# Recognition of a family 8 glycoside hydrolase by a minibinder

The chemical problem at this site is one of mixed surfaces: helices rich in aromatic and aliphatic side chains lie beside a short strand and scattered charges. A binder must cover the nonpolar patches without stranding polar groups away from water. The target is a glycoside hydrolase family 8 protein from Ruminiclostridium cellobioparum, and the binder has 67 residues. All structures and outcomes here come from computation, not experiment.

Target sequence: MLLIMVGRAEIDGENVNKKSNYMDRPFWQKAAGASRQYLHISCDKDTGMAPEYAEFDGTPKKLFRDFQFYSDAYRVAMNIGLDAAWFNKDASLGEIVDRLQVFFSENTTFGQYKAYTIKGEPFDEPAMHSVAIIATNAAGSLAARGKYRLQWVRDFWELPLRKGERRYYDNCLYFFCLLMLAGEYNMYI

Starting binder: MRVRFFSEEFLKKLKKVLADLFPDFGDPDDIEIKITRSRDPETGSRRLTFSVRFKKTGKTFTIILSS

A model of the two together, with the target as the first chain:
Amino acid sequence: MLLIMVGRAEIDGENVNKKSNYMDRPFWQKAAGASRQYLHISCDKDTGMAPEYAEFDGTPKKLFRDFQFYSDAYRVAMNIGLDAAWFNKDASLGEIVDRLQVFFSENTTFGQYKAYTIKGEPFDEPAMHSVAIIATNAAGSLAARGKYRLQWVRDFWELPLRKGERRYYDNCLYFFCLLMLAGEYNMYI
Amino acid sequence: MRVRFFSEEFLKKLKKVLADLFPDFGDPDDIEIKITRSRDPETGSRRLTFSVRFKKTGKTFTIILSS
């Protein structure tokens, strides 16, 4: 969440804006740099999964529920993809998405996701937004360099919109990921 | 293969998503989309502009992706 806000603000700050009486470009660059460092700390070294809630030192924070990779954590892959496409300041962030894509490609059935610890251990709880997981993994391919990056984009391209009452979150992320890939992605599909 | 993301199929997908997100509307065929590529004259950043119009209501909005 924080990285995407800072990343968008850095791009929007250059192009939308508000050159006077706003925080200048060096401030936003420093904030984006701090967010990138936090992702290296908080995302798991084996799975690439970020916790939904974390302490300032990056360790997972337990609140009402024990789910670590769940809901808002799904957006981290999209944030890394956007950061790579718009700024390209830290190519090593793509390795986080590489690990995440490997986890889902090799340890799960497509579209049948659960809540997970950041170590990839499943709970007996379905993922709240499976379409968002797919869309954000595909957008993460803007940063990823691993063997599954193209397949995630293809799988997303074929993915139908979510139906039902909970579709708004998934379909909003579907929309943003579609635009991100359209603007920056040049690959065979 | 940028053609696939600016193809007729891409526009159909985008219209379906927009129709779902804006329920007052509901029909993808009532959505017009114009895609424009440019450069920001001040910064030189690449700019991708999506101009969206809902024909039935006349509502419009613009999405600008800039890098």

Each mutant is made from the current lead, initially the starting binder, and compared with it. Mutations are always in the binder, and target residues are marked as such.

1. Our model suggests that K16→R, V17→L and L21→S together hinder recognition of the target. In the lead's helix, K16 only grazes target L161, but V17 nestles against target L161, Y174 and F175, and L21 covers target Y168, N171, C172 and F175. The mutant cannot be placed reliably, so its contacts are unknown. Serine may supply too little nonpolar surface, or leucine may crowd position 17. The mutations are dropped.

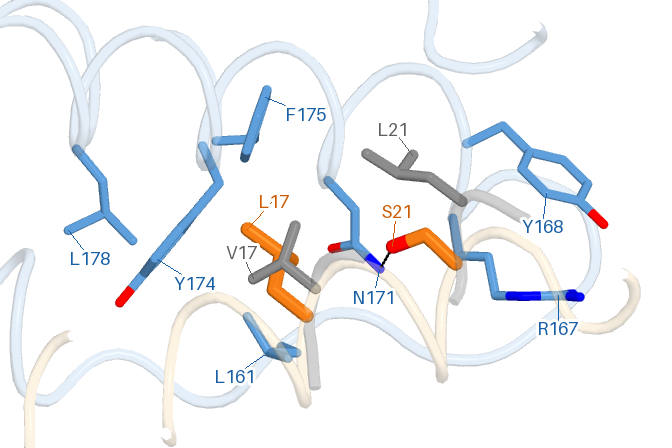
V17→L and L21→S near target L161, Y168, N171, Y174 and F175, with old side chains gray, new ones orange and target residues blue. Here and below, any dashes link polar atoms that lie close in one sampled model; a bond that most other predictions lack is treated as absent in the text.

2. The binder bearing L14→Y and L48→V is predicted to stick less well than the current lead, which stays. Helix residue L14 rests on target F175 and L179, while strand residue L48 just brushes target G183. No dependable pose emerges for the mutant. One possibility is that tyrosine's hydroxyl finds no partner on this greasy surface.

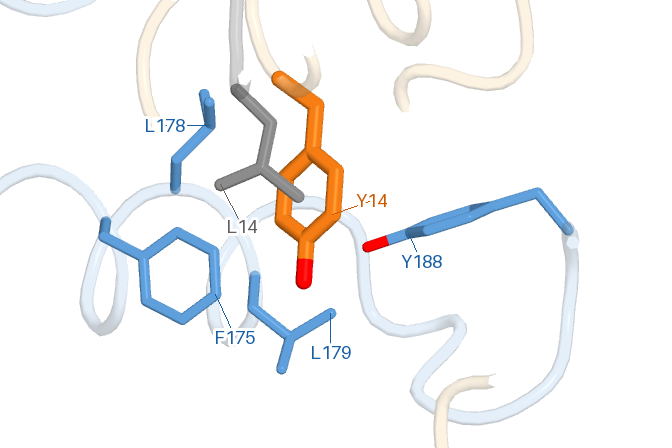
L14→Y beside target F175, L178, L179 and Y188.

3. Binding-wise, the mutant with M1→F and V17→L is predicted to be impaired, and it is set aside. Terminal M1 lies against target M187 and Y188 in the lead, but the mutant's placement is uncertain. V17→L recurs from mutant 1, which hints that an extra carbon fits poorly there, although it is not tested alone.

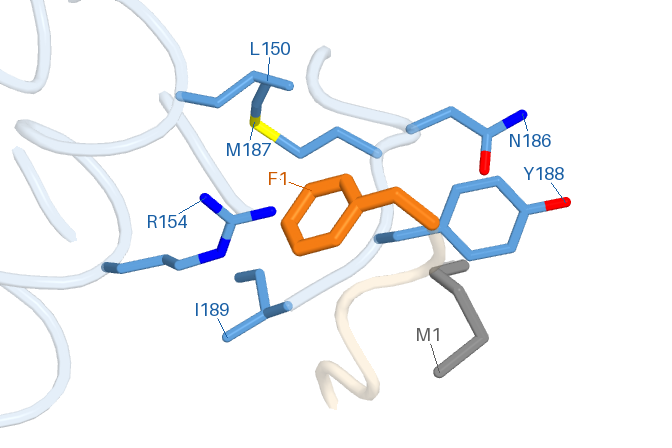
M1→F near target M187 and Y188, with the mutant superimposed on the earlier pose.

4. R4→V with V17→M weakens predicted binding, so the lead is unchanged. Loop residue R4 has only glancing contact with target W157, making it the less obvious cause. The pose is again unresolved, consistent with the space among target L161, Y174 and F175 suiting compact valine better than a longer chain.

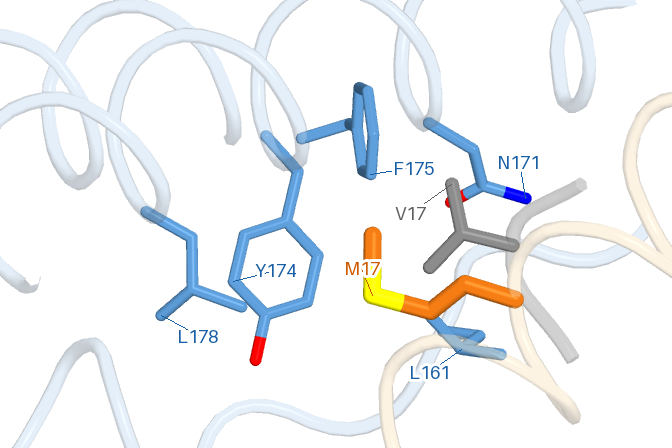
V17→M among target L161, N171, Y174, F175 and L178.

5. Our model suggests that L14→F and L65→I together enhance recognition, and this mutant becomes the current lead. F14 keeps leucine's partners, target F175 and L179, offering a broad ring without tyrosine's hydroxyl. Strand residue I65 retains target W86 and L179 and adds F176. The pose shifts: binder F10, K13 and F25 reach target L179, L178 and I11 respectively, while binder L18 leaves target F175 and binder R46 loses its salt bridge to target E184. Better nonpolar packing plausibly outweighs the losses, though neither mutation can take sole credit.

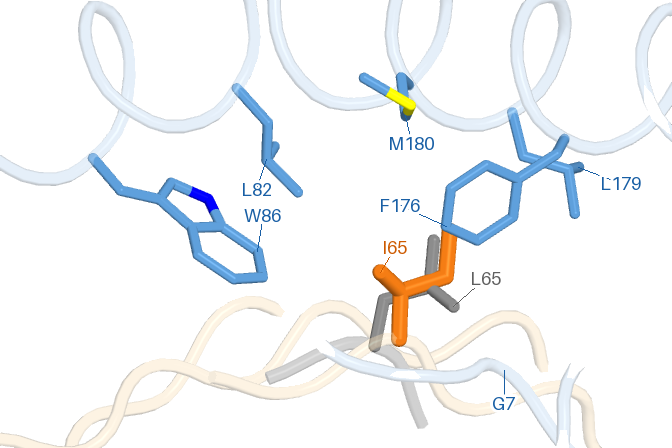
L65→I near target W86, F176 and L179, with the old binder superimposed on the new pose.

6. The binder bearing K16→I, R47→K and V52→A is expected to stick better than the current lead, and replaces it. Position 16 still only skims target L161, and strand position 52 has no lasting partner before or after. R47 sits near target R8, a like charge, whereas K47, though still positive, loses that proximity and brushes target W86. Reduced repulsion may help, as may indirect changes: binder F14 extends to target L178 and A182, although binder F10 leaves target L179.

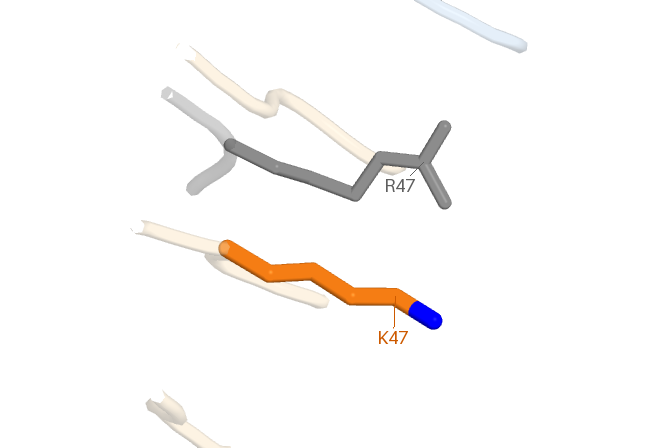
R47→K, with no target residue near enough to be drawn.

7. Binding-wise, the mutant with I16→W and F61→L is predicted to be about unchanged, and it is not adopted. Tryptophan makes fuller contact with target L161 than isoleucine does. On the third strand, however, L61 gives up phenylalanine's contact with target F175 and only grazes target E10 and I11. Gain and loss may cancel, or both may be minor.

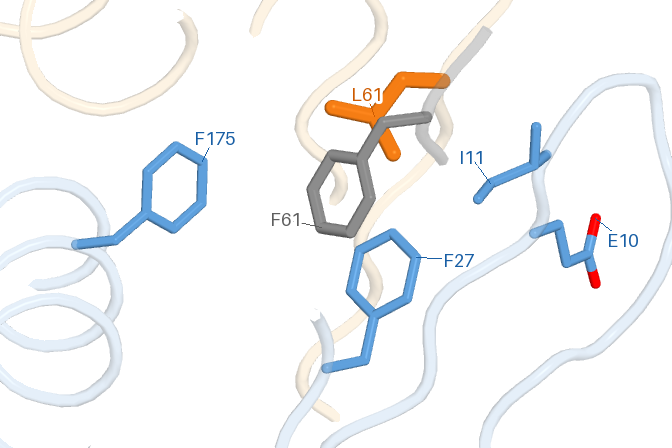
F61→L near target E10, I11 and F175.

8. F25→M, I64→S and S67→F greatly weaken predicted binding and are discarded. Loop residue M25 still meets target I11. S64 preserves the backbone hydrogen bond to target R8 but loses isoleucine's packing against it. Terminal F67 keeps target W86 yet forfeits serine's contact with target F87 and its backbone hydrogen bond to target R25. Binder F14 also withdraws from target L178 and A182, suggesting that the disturbance reaches the helix.

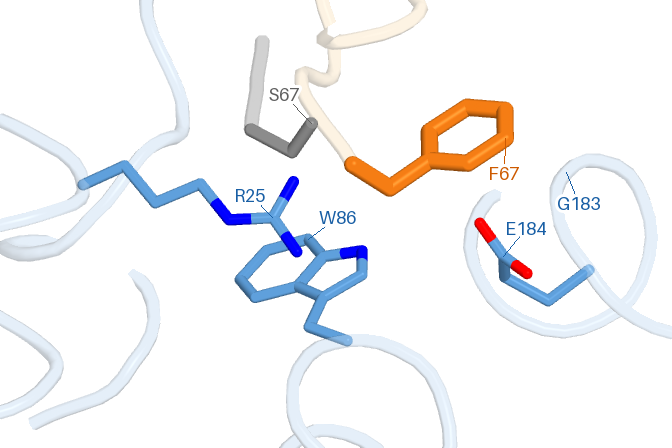
S67→F near target R25, W86, G183 and E184, with the old binder superimposed on the new pose.

9. Our model suggests that R46→H and I64→L have little effect on recognition, so the lead stands. In this lead, strand residue R46 again forms a salt bridge with target E184, and it hydrogen-bonds to the backbone of target A85. H46 gives up both, but bonds to the backbone of target W86 and stays against that residue. L64 loses packing with target R8 while pairing its backbone with target G7 and R8. Neither the salt bridge nor that packing appears essential.

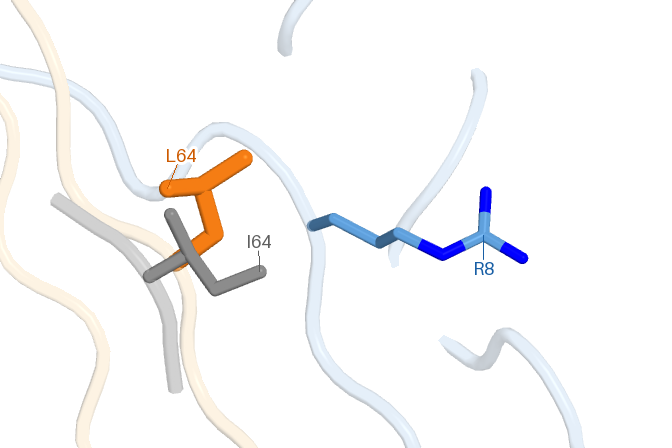
I64→L beside target R8.

10. The binder bearing V17→E and F61→M is predicted to stick far less well than the current lead, and is abandoned. Both original residues touch target F175, and the mutant yields no trustworthy pose. Since position 61 accepts leucine in mutant 7, suspicion falls on glutamate, whose charge would be costly to bury among target L161, Y174 and F175.

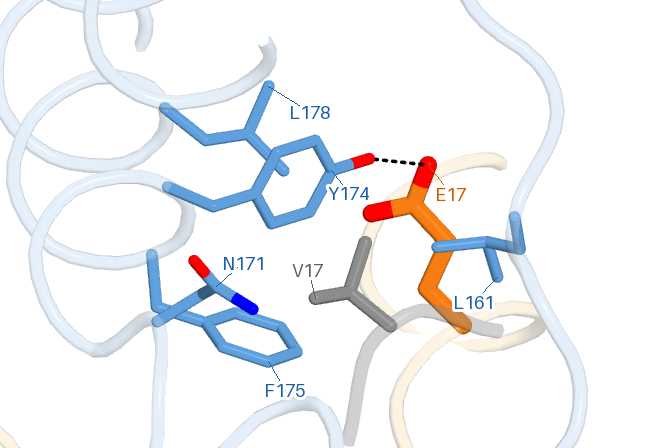
V17→E among target L161, N171, Y174, F175 and L178.

11. Binding-wise, the mutant with L21→V and R46→V is predicted to be severely impaired, and the lead remains. L21 lies against target Y168 and N171, whereas the shorter valine scarcely reaches Y168. V46 keeps target W86 but loses arginine's polar bonds, and binder F5 leaves target A182 and G183. Because mutant 9 tolerates losing the salt bridge, lost reach at position 21 is a plausible cause, in keeping with mutant 1.

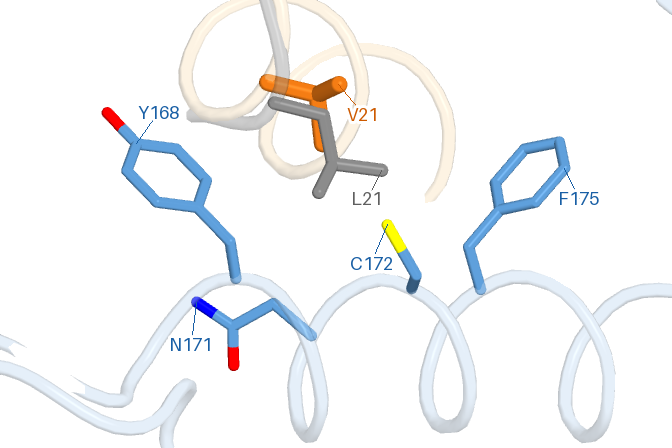
L21→V near target Y168, N171, C172 and F175.

12. F10→L with R46→Q strengthens predicted binding, and both are carried forward. In the helix, L10 touches the same target residues as phenylalanine: W157, L178 and A182. Q46 stays against target W86 without arginine's polar bonds. Binder V17 gains target N171, while binder K13 loses target L178. The smaller leucine may let the helix settle more comfortably, but the contacts offer no clear explanation.

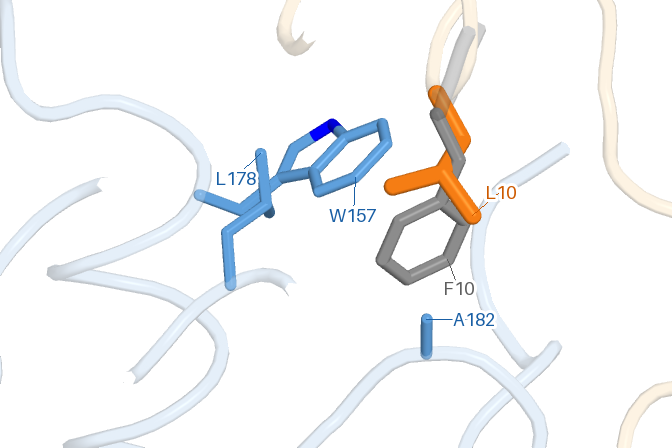
F10→L against target W157, L178 and A182.

13. Our model suggests that E9→A, K12→R and Q46→R leave recognition much as it is, and they are not kept. In the helix, A9 touches target W157 as glutamate does, and position 12 remains without a regular partner. R46 restores the bonds to target A85 and E184 with no net benefit. This hints that F10→L matters more in mutant 12, though the accompanying mutations cloud the comparison.

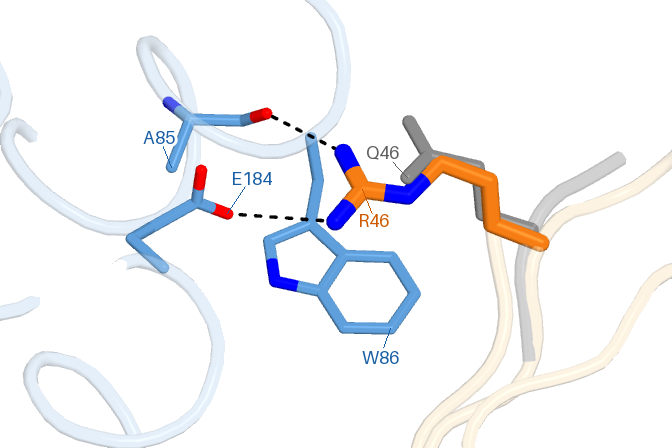
Q46→R near target A85, W86 and E184.

14. The binder bearing E9→A and I33→V is predicted to stick much less well than the current lead, which is retained. A9 still meets target W157, and neither side chain at strand position 33 consistently touches the target. Yet binder V17 and L18 lose target N171 and F175 respectively, while contacts appear along the binder's strands. Since mutant 13 tolerates E9→A, trimming I33 may alter how the binder's own fold supports its helix.

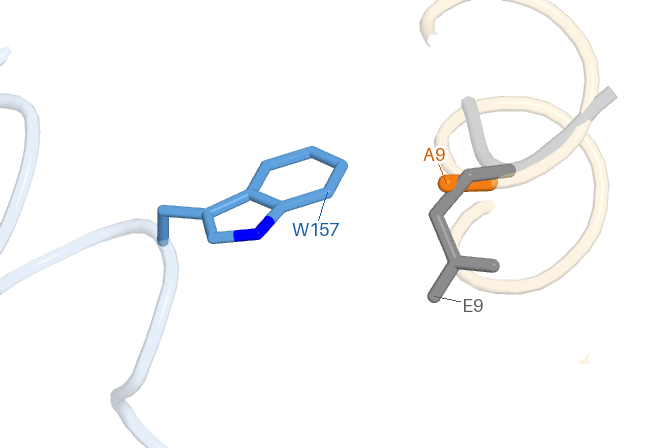
E9→A beside target W157.

15. Binding-wise, the mutant with F14→M and R37→Y is predicted to be impaired, and it goes no further. Methionine keeps target F175, L178 and L179 but misses A182, which the ring reaches. On the first strand, tyrosine loses arginine's salt bridge to target E184 and finds no stable replacement. Either loss could be responsible.

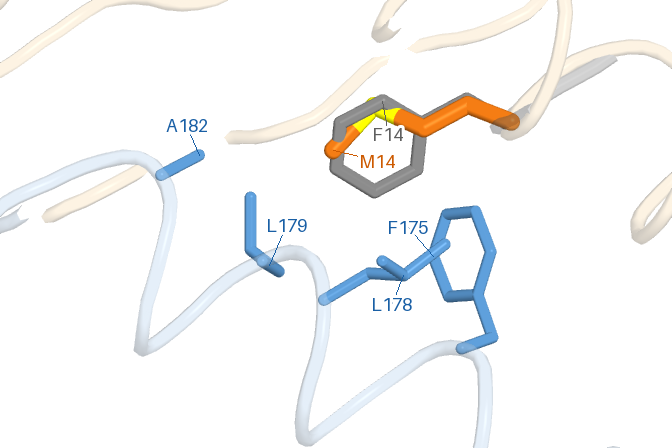
F14→M against target F175, L178, L179 and A182.

16. E9→A with S67→N leaves predicted binding essentially unchanged, so the lead holds. A9 again touches target W157. N67 preserves serine's contacts with target R25, W86 and F87 and adds a hydrogen bond to the backbone of W86, without evident gain. Taken with mutant 8, this suggests that a small polar residue suits the terminus.

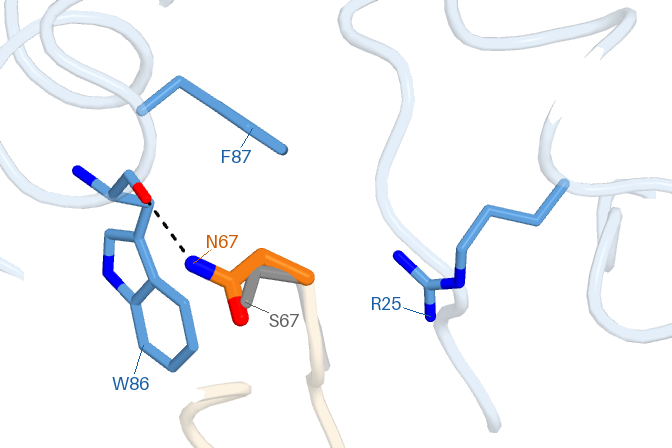
S67→N near target R25, W86 and F87.

The best design overall is mutant 12, which carries F10→L, L14→F, K16→I, R46→Q, R47→K, V52→A and L65→I. It is predicted to bind far better than the starting binder, with a confidently modelled interface.

Final binder: MRVRFFSEELLKKFKIVLADLFPDFGDPDDIEIKITRSRDPETGSQKLTFSARFKKTGKTFTIIISS

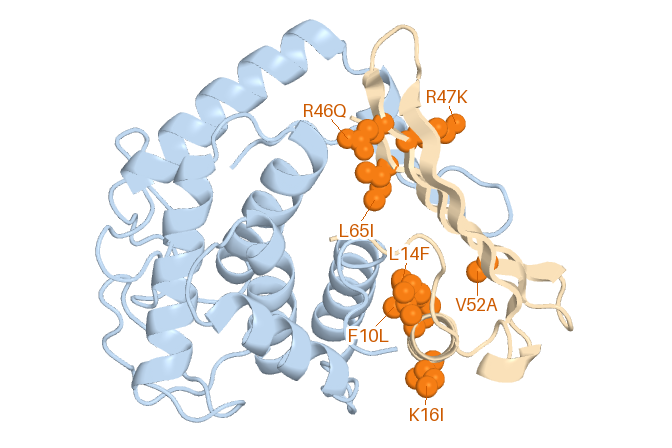
The final complex, with the target pale blue, the binder pale orange and side chains that differ from the start as orange spheres.

The predictions favor a binder whose helix presents closely fitted nonpolar side chains to the target surface running from W157 to A182. On the binder, that means leucine at 10, phenylalanine at 14, compact valine at 17 and leucine's reach at 21, with D20 pairing with target R167 at the edge. The binder's third strand hydrogen-bonds through its backbone to target V6, R8, E10 and D12, places I65 against target W86 and F176, and ends best in a small polar residue. Binder positions 9, 16 and 46 appear more permissive, and extra polar bonds bring no assured gain.

Although these mutations are only tested in combination, the predictions argue against longer or charged side chains at binder position 17, shorter ones at 21, tyrosine at 14 and a bulky ring at 67. They also counsel caution in removing R37, which pairs with target E184, or trimming I33, which may support the interface without touching the target.